The target is a two-component transcriptional regulator of the LuxR family from Rhodospirillaceae: MRVLLADDHSIIRNALKFILQDLEAEVTFEEAREYPSLEDRLAAEGPPLDMVVMDLQMPGYEGLAQIRRIVERAAPTPIAVFSMMEAVEDMRAVLRQGVRAFIPKSTDEALIGTLLKLVAGGGTYVPAQVSGISDCRFPPPLKVVLATDIRTIGEDFDDNPRLSDLTRRQREVLALMSQGLSNLEIGNRLGLNLSTVKTHVTGILKALDAGNRTQAVLMARGLDHG

The starting binder is a 113-residue nanobody: QVQLVESGGGLVQPGRSLRLSCAASGYTISTYLMAWYRQAPGKQRELVASIFSNGLPGYADSVKGRFTISRDNGKNTVYLQMNSLKPEDTAVYYCNVYGSDYWGQGTQVTVSS

Predicted starting complex, target first:
């Protein structure tokens, strides 16, 4: 296995070498300390790489388009990002460029090697907090992006008499609407395609005599707006 | 009521500077990747600059060295300092969370030769 380690800190590169050497009988390392060197290696003729493990904060970082170019130039070689960044939307933005994994540097050492071997074998890894099926929009209010057990979806509406005419599925859809989820996110949460979700939303609007999505949510919560 | 309001646009001569501001209300942007986009008439909206929650900035090739993105999380605001403006920079400029589909009215920048 041949791995390119791109990080400007030698202690990080050395730690990754030790982790992978413990798990892989034969591993060869190449190193880069900055983006230009990483890009030059990917452009050059050389032995095929099985994986690239890269930091984000290295000299020569230019932006998200640079990450996308690196992914494209390395293809089919997977890129795993190993970074101090842990903000959910930062990780999502990087994953959208086509990196195969985002591994926070805070990840338990026992897991890092296993995750990197998974990626080298053609697997994908995202941290649990970014595993949502959102197509990245204006972010919902922070209190809405909580993972919720599907059995508890709709409990906010169980004792509201205005909702007695809604089906169980419609109440589940309405509860997710009130949490600020898009129709696509609702479908992914409930295992429904987008057209089915839109049908449920239309049925909810009709059942509540609501003119729009916002009005339906307000009526369901007993907030008097129309 | 989450809003991102762009300001600071105007008509300027080539070679001059402008500073755009993006104020967020009803929402704390400190944990989000923020971005400036622009759209010239008849063209697709394009990413101009981005800034990670930790302040790491990135730029399109066309503005590198001339534009600087920054953030002040205490003021819940993102800035775009635009130096050495060219007629090709003429566009409506939009601020957004990276990857969001919601767009405000933006702020017009016109660089007249």
């Amino acid at each position: 296995m041949r791995v390119l380690l791109a990080d400007d800190h030698s202690i990080i590169r050395n730690a990754l070498k030790f982790i992978l050497q413990d798990l892989e009988a034969e591993v060869t390392f190449e190193e880069a300390r900055e983006y230009p060197s990483l890009e030059d290696r990917l452009a050059a003729e050389g032995p095929p790489l099985d994986m690239v493990v890269m930091d984000l904060q290295m000299p020569g970082y230019e932006g998200l388009a640079q990450i996308r170019r690196i992914v494209e130039r390395a293809a089919p070689t997977p890129i795993a990002v190993f970074s101090m960044m842990e903000a959910v939307e930062d990780m999502r933005a990087v994953l959208r460029q086509g990196v195969r994994a985002f591994i926070p540097k805070s990840t338990d050492e026992a897991l890092i090697g296993t995750l990197l071997k998974l990626v080298a074998g053609g697997g994908t890894y995202v941290p649990a907090q970014v595993s949502g099926i959102s197509d990245c929009r204006f972010p919902p209010p922070l209190k809405v992006v909580l993972a919720t057990d599907i059995r508890t979806i709709g409990e906010d509406f169980d004792d509201n008499p205005r909702l007695s005419d809604l089906t169980r599925r419609q109440r589940e859809v309405l509860a997710l609407m009130s949490q600020g989820l898009s129709n696509l996110e609702i479908g992914n949460r409930l295992g429904l395609n987008l057209s089915t979700v839109k049908t449920h939303v239309t049925g909810i609007l009709k059942a509540l005599d609501a003119g729009n999505r916002t009005q339906a949510v307000l009526m369901a919560r007993g907030l008097d707006h129309g | 009521q989450v809003q991102l309001v762009e300001s600071g646009g105007g008509l300027v001569q080539p070679g001059r500077s402008l500073r755009l501001s993006c104020a967020a209300s009803g929402y704390t942007i400190s944990t989000y990747l923020m971005a400036w986009y622009r759209q010239a008439p008849g063209k697709q909206r394009e990413l101009v600059a981005s800034i990670f929650s930790n302040g790491l900035p990135g730029y399109a090739d066309s503005v590198k060295g001339r534009f600087t993105i920054s953030r002040d999380n205490g003021k819940n605001t993102v800035y775009l300092q635009m130096n050495s403006l060219k007629p090709e920079d003429t566009a409506v400029y939009y601020c957004n969370v990276y990857g969001s589909d919601y767009w405000g009215q933006g702020t017009q920048v016109t660089v007249s030769s």

The site combines target loops around Tyr61 and Met85 with helical residues including Leu64, Glu89, Asp90 and Ala93. The binder's CDR2 lies against the loops and target Asp90, CDR1 meets target Glu89, and CDR3 reaches both target Ala93 and a separate stretch around target Phe138. Numbering is sequential along each chain and follows no antibody scheme, and residues belong to the binder unless assigned to the target.

All structures and effects come from comparing predicted complexes, and none is measured. Each mutant is judged against its parent, the best design up to that point.

G99V adds a branched side chain in CDR3, where Gly99 has no steady contact with the target. The modelled interface is essentially unchanged, and the parent stays. Val99 rests against target Arg96, but the binder shifts and Ser100 loses its hydrogen bond to the backbone of target Phe138, so gain and loss may cancel.

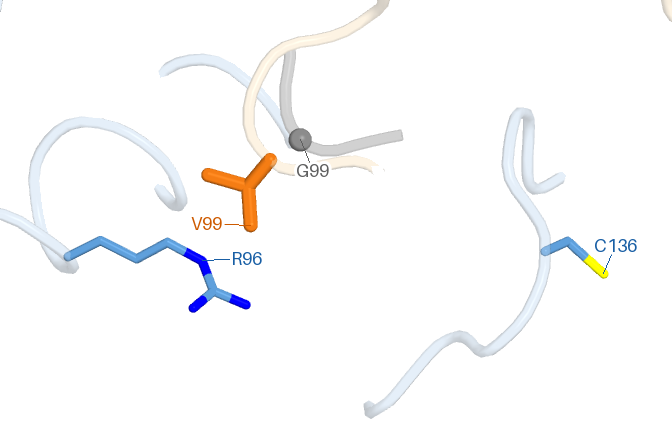
G99V with target Arg96 and Cys136, showing the old residue in gray, the new one in orange and target residues in blue. The close-ups each come from a single predicted structure, whose polar contacts are dashed; only those that persist from model to model count as bonds in the text.

L33R+N96L replaces Leu33, which grazes target Leu64, Glu89, Asp90 and Ala93, and Asn96, which grazes target Phe138. The pair is expected to hurt greatly and is dropped. No reliable binding mode emerges. Arginine may fit poorly beside the nonpolar part of this patch, although the two effects cannot be separated.

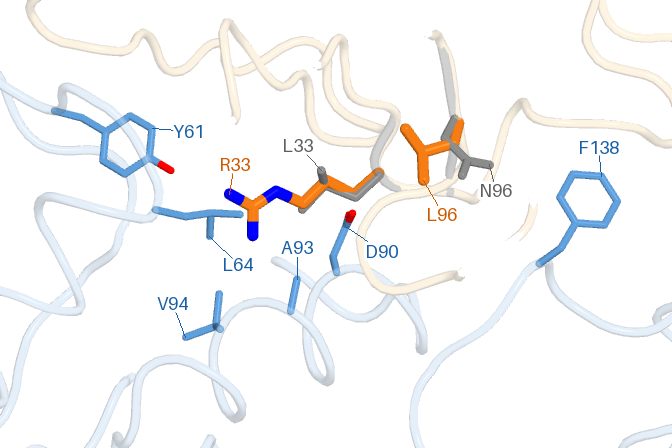
L33R+N96L overlaid on the parent's pose, with target Leu64, Asp90, Ala93 and Phe138.

In I29L+Y32F+Y98E, the original Ile29 has no steady partner, Tyr32 lies against target Glu89, and Tyr98 covers target Leu64 and Ala93 while hydrogen bonding to target Gln97. The modelled interface deteriorates sharply, and the binder's placement becomes uncertain. A plausible cause is the exchange of an aromatic ring for a charge on a hydrophobic surface.

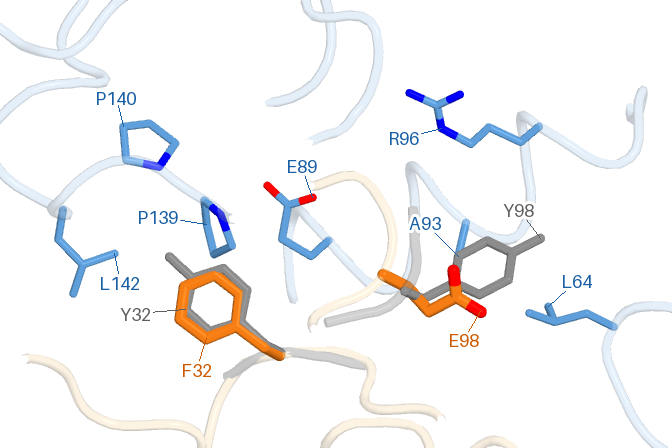
Y98E and Y32F overlaid on the parent's pose, with target Leu64, Glu89, Ala93 and Arg96.

T31S+Y32F+Y98E combines the same two tyrosine replacements with a change at Thr31, which lightly touches target Ala87 and Glu89. It too is expected to hurt badly, with no dependable pose. Suspicion falls on the shared mutations, though neither is tested alone.

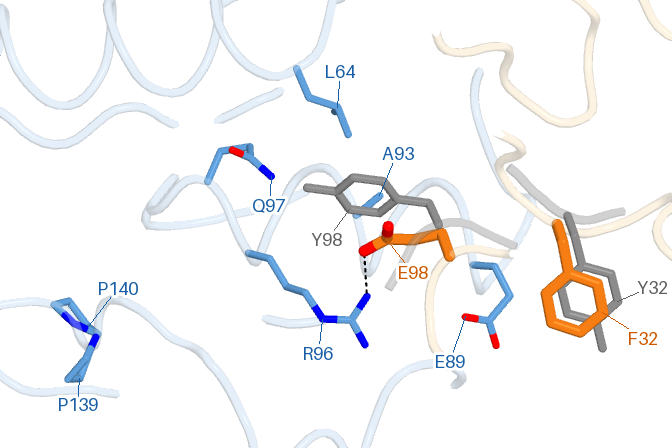
Y32F and Y98E with target Leu64, Glu89, Ala93 and Gln97.

S50L+F52M+G58A alters CDR2. Phe52 nestles among target Tyr61, Met85, Asp90 and Val94, while Ser50 brushes target Leu64 and Gly58 skims target Tyr61, Glu62 and Gly63. A large deterioration follows in the model, leaving no trustworthy contacts. Flexible methionine may fill the ring's space poorly, and the other two mutations add bulk where room may be scarce.

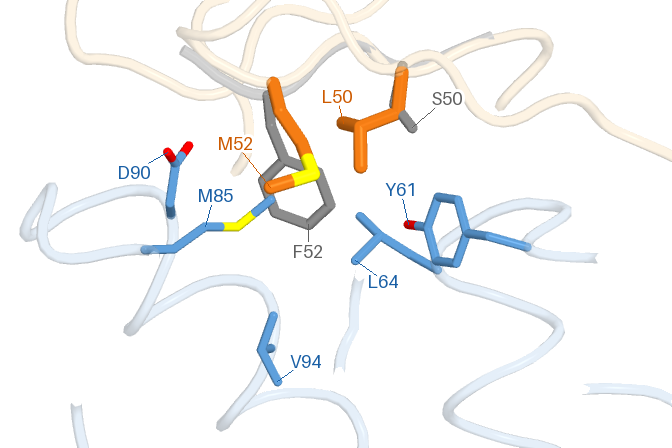
F52M and S50L overlaid on the parent's pose, with target Tyr61, Leu64, Met85 and Val94.

T31N+G58N places amides at two lightly engaged positions, Thr31 near target Ala87 and Glu89, and Gly58 along the target's Tyr61 loop. The modelled interface deteriorates severely, so the starting design remains the parent. The pose is unresolved, but one possibility is that this loop passes too close to admit a side chain at binder position 58.

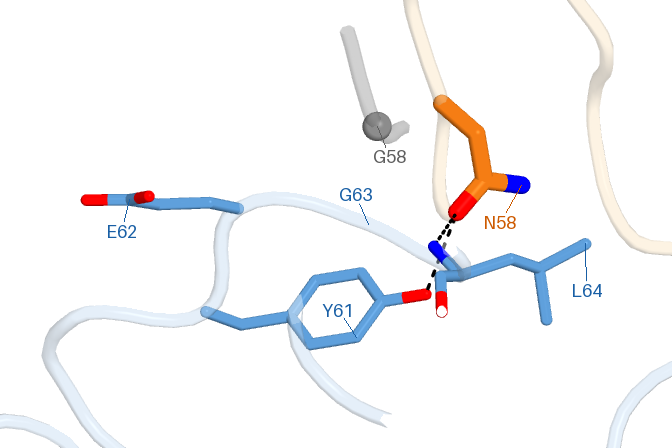
G58N with target Tyr61, Glu62, Gly63 and Leu64.

T31Y+L56V+Y59H changes Thr31 again, along with Leu56, which lies against target Gln57 and Tyr61, and Tyr59, whose backbone hydrogen bonds to that of target Glu62. The combination is expected to hurt and is not kept. Each new residue retains its predecessor's contacts, but the binder moves, bringing Phe52 against target Leu64 and breaking the bond from Ser100 to target Phe138. These changes do not single out a cause.

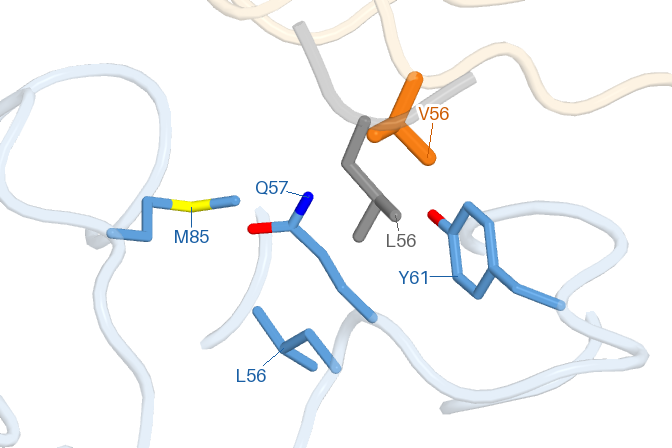
The binder's L56V with target Leu56, Gln57, Tyr61 and Met85.

L33F puts an aromatic ring in CDR1, where leucine only just reaches target Leu64, Glu89, Asp90 and Ala93. The modelled interface improves, and this mutant becomes the parent. Phe33 settles against target Leu64 and Ala93, and Phe52 gains contact with target Leu56. The larger nonpolar side chain probably fills space that leucine leaves open.

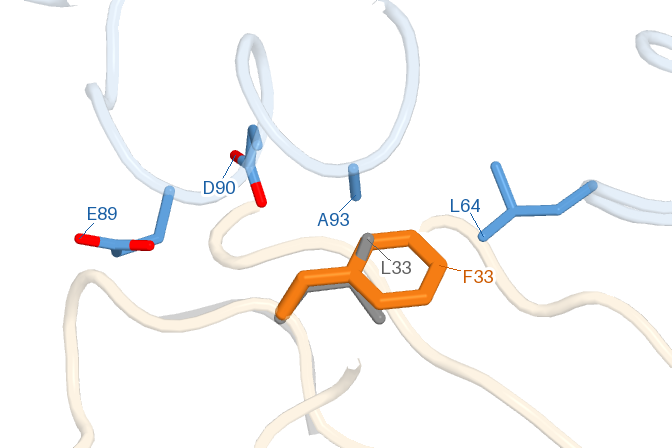
L33F with target Leu64, Glu89, Asp90 and Ala93.

Y59R+Y102V replaces Tyr59, paired through its backbone with target Glu62, and Tyr102, which in this parent no longer holds its initial contacts with target Arg137 and Phe138. Together they are expected to help, and both are carried forward. The pose shifts, yet Arg59 makes the same backbone bond and Val102 has no steady partner, so the contacts leave the gain unexplained.

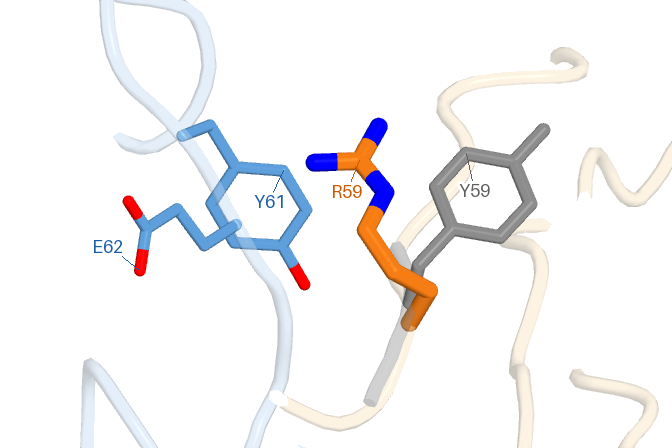
Y59R with target Tyr61 and Glu62.

Y27W+T31V+G58V involves Tyr27, which lacks a steady contact, Thr31 at the edge of target Ala87 and Glu89, and Gly58 beside the target's Tyr61 loop. The modelled interface deteriorates greatly, with no credible placement of the binder. Alanine, asparagine and valine at position 58 all occur in much poorer mutants, which suggests crowding, although other mutations accompany each.

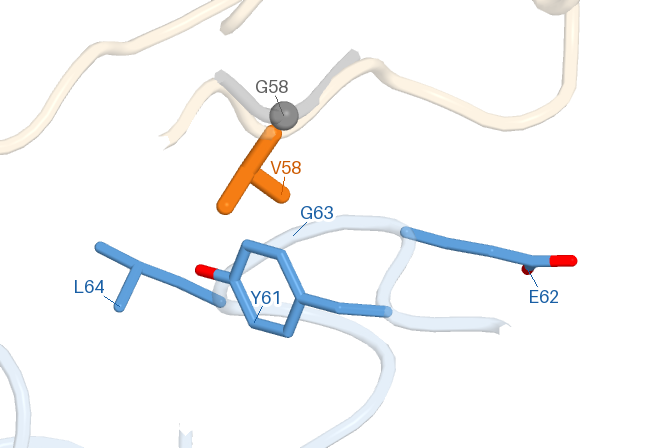
G58V overlaid on the parent's pose, with target Tyr61, Glu62, Gly63 and Leu64.

T31L+F52Y+G99S changes the peripheral Thr31, the enclosed Phe52 and Gly99, whose backbone now hydrogen bonds to target Arg96. This set is expected to hurt severely and is discarded. Without a reliable pose the reason is tentative, but the added hydroxyl of Tyr52 may be hard to accommodate among target Leu56, Tyr61, Met85 and Val94.

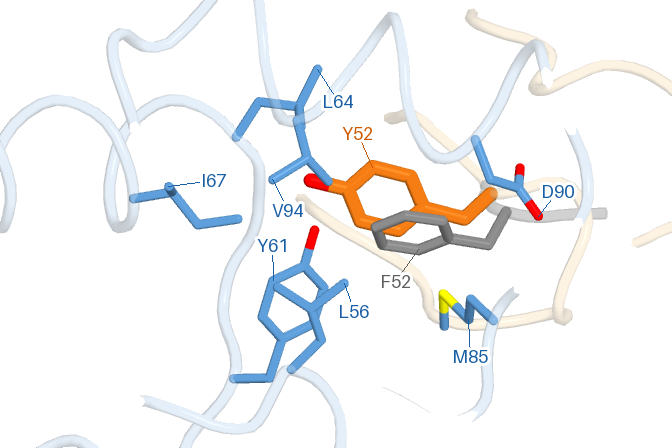
F52Y overlaid on the parent's pose, with target Leu56, Tyr61, Met85, Asp90 and Val94.

Y98I alone removes a tyrosine that now contacts target Leu64, Ala93 and Arg96 and hydrogen bonds to target Gln97. The modelled interface deteriorates sharply, and no firm pose remains. Hydrophobicity seems insufficient here, since isoleucine lacks the reach, flat face and hydroxyl of tyrosine.

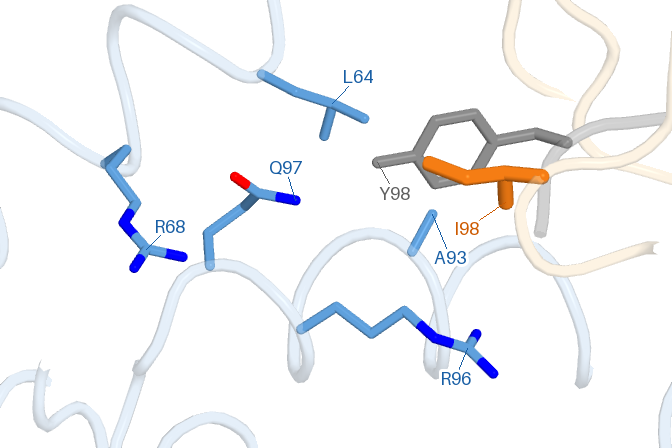
Y98I with target Leu64, Ala93, Arg96 and Gln97.

S53D introduces an acid where serine hydrogen bonds to target Asp90 through both backbone and side chain. This single mutation is expected to hurt greatly, and Ser53 stays. The complex is no longer predicted with confidence, probably because a hydrogen bond donor gives way to a carboxylate that repels target Asp90.

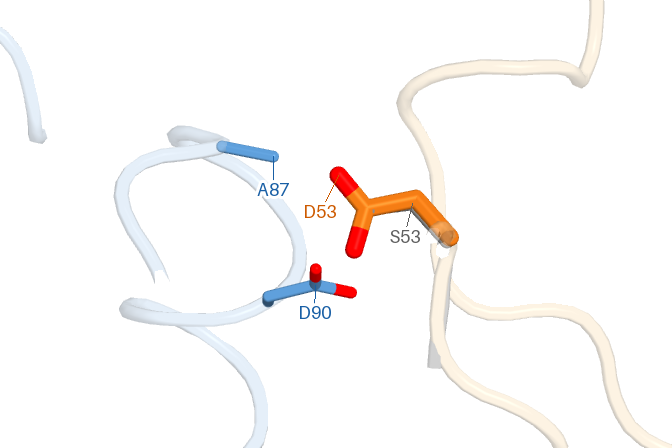
S53D overlaid on the parent's pose, with target Ala87 and Asp90.

P57A removes a CDR2 proline that makes only glancing contact with target Tyr61. The modelled interface holds about level, and the mutation is not adopted. Ala57 touches the target just as lightly, and Arg59 gains a hydrogen bond to the backbone of target Tyr61 without evident benefit. The proline ring appears dispensable.

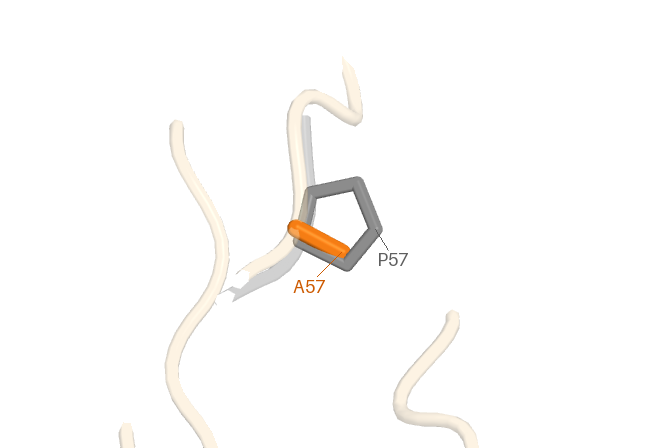
P57A, with no target residue near enough to be drawn.

Y27T+Y32H+G99V replaces the unengaged Tyr27, Tyr32 against target Glu89, and Gly99 with its backbone bond to target Arg96. The modelled interface improves, and all three mutations are kept. His32 stays against target Glu89 and adds a hydrogen bond to it, while Val99 retains the backbone bond and contacts target Glu89 and Arg92. Nearby, Phe33 gains packing and a backbone hydrogen bond with target Glu89, and the Tyr98 backbone bonds to target Arg96. A closer fit along this helix probably explains the gain. G99V alone makes little difference in the starting design, so any benefit from it appears to depend on context.

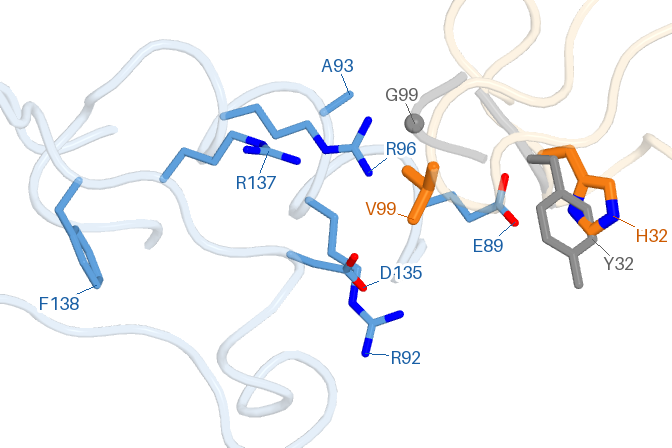
G99V and Y32H with target Glu89, Arg92, Ala93 and Arg96.

T31E+R59K+Y98Q alters Thr31 near target Ala87 and Glu89, Arg59 on the backbone of target Glu62, and Tyr98, which engages target Leu64, Ala93, Arg96 and Gln97. The mutations are expected to hurt greatly, and the parent stands. Lys59 keeps the backbone bond, but Gln98 merely skims the helix. Val99 loses target Arg92 and Arg96 while gaining a backbone bond to target Glu89, and Phe52 loses target Leu56. Removal of the tyrosine is the likeliest cause, though Glu31 may also repel target Glu89.

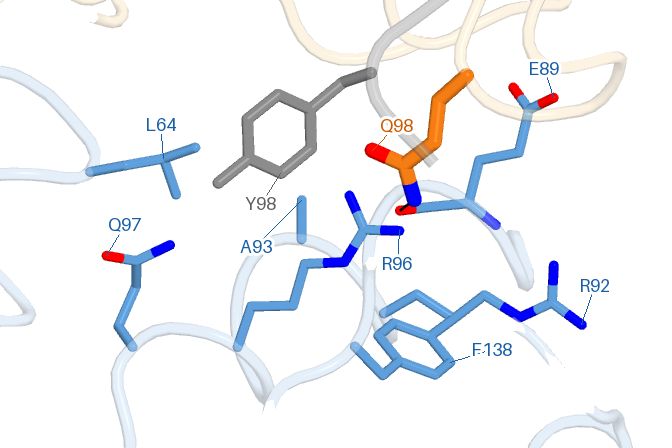
Y98Q with target Leu64, Glu89, Arg92, Ala93, Arg96 and Gln97.

The best design overall is Y27T+Y32H+L33F+Y59R+G99V+Y102V, whose modelled interface is confidently placed and much improved over the start: QVQLVESGGGLVQPGRSLRLSCAASGTTISTHFMAWYRQAPGKQRELVASIFSNGLPGRADSVKGRFTISRDNGKNTVYLQMNSLKPEDTAVYYCNVYVSDVWGQGTQVTVSS

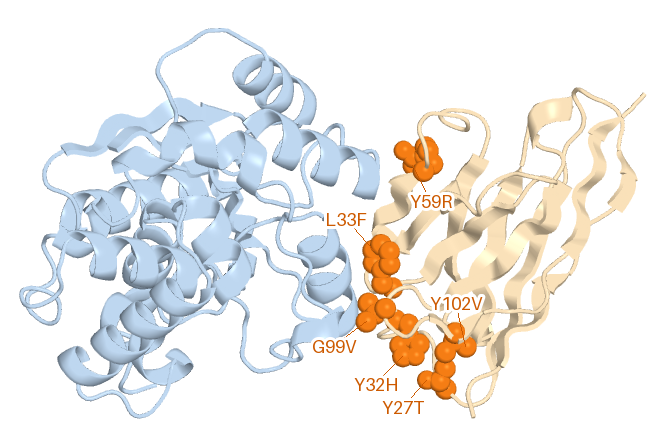
The final complex, with the target in pale blue, the binder in pale orange and side chains that differ from the start as orange spheres.

The predictions favor an aromatic core on the binder: Phe52 among target Leu56, Tyr61, Met85 and Val94, and Phe33 and Tyr98 over target Leu64 and Ala93, with the tyrosine also bonding to target Gln97. Single mutations support the choices at positions 33 and 98, as well as a small hydrogen bond donor, Ser53, facing target Asp90. Evidence from combined mutations favors a polar ring, His32, at target Glu89 and a compact nonpolar Val99 beside target Arg92.

Around this core, the modelled binder holds target Gln57 through Asn54 and Leu56, and target Glu62 through the backbone of position 59 and a salt bridge from Lys64. Asp61 pairs with target Arg69, despite lying near the like charge of target Glu62. The initial contacts around target Phe138 appear unnecessary. The predictions argue against an acid at position 53 and against losing the tyrosine at 98. Less certainly, because other mutations accompany them, they also disfavor arginine at 33, methionine or tyrosine at 52, and a side chain in place of Gly58.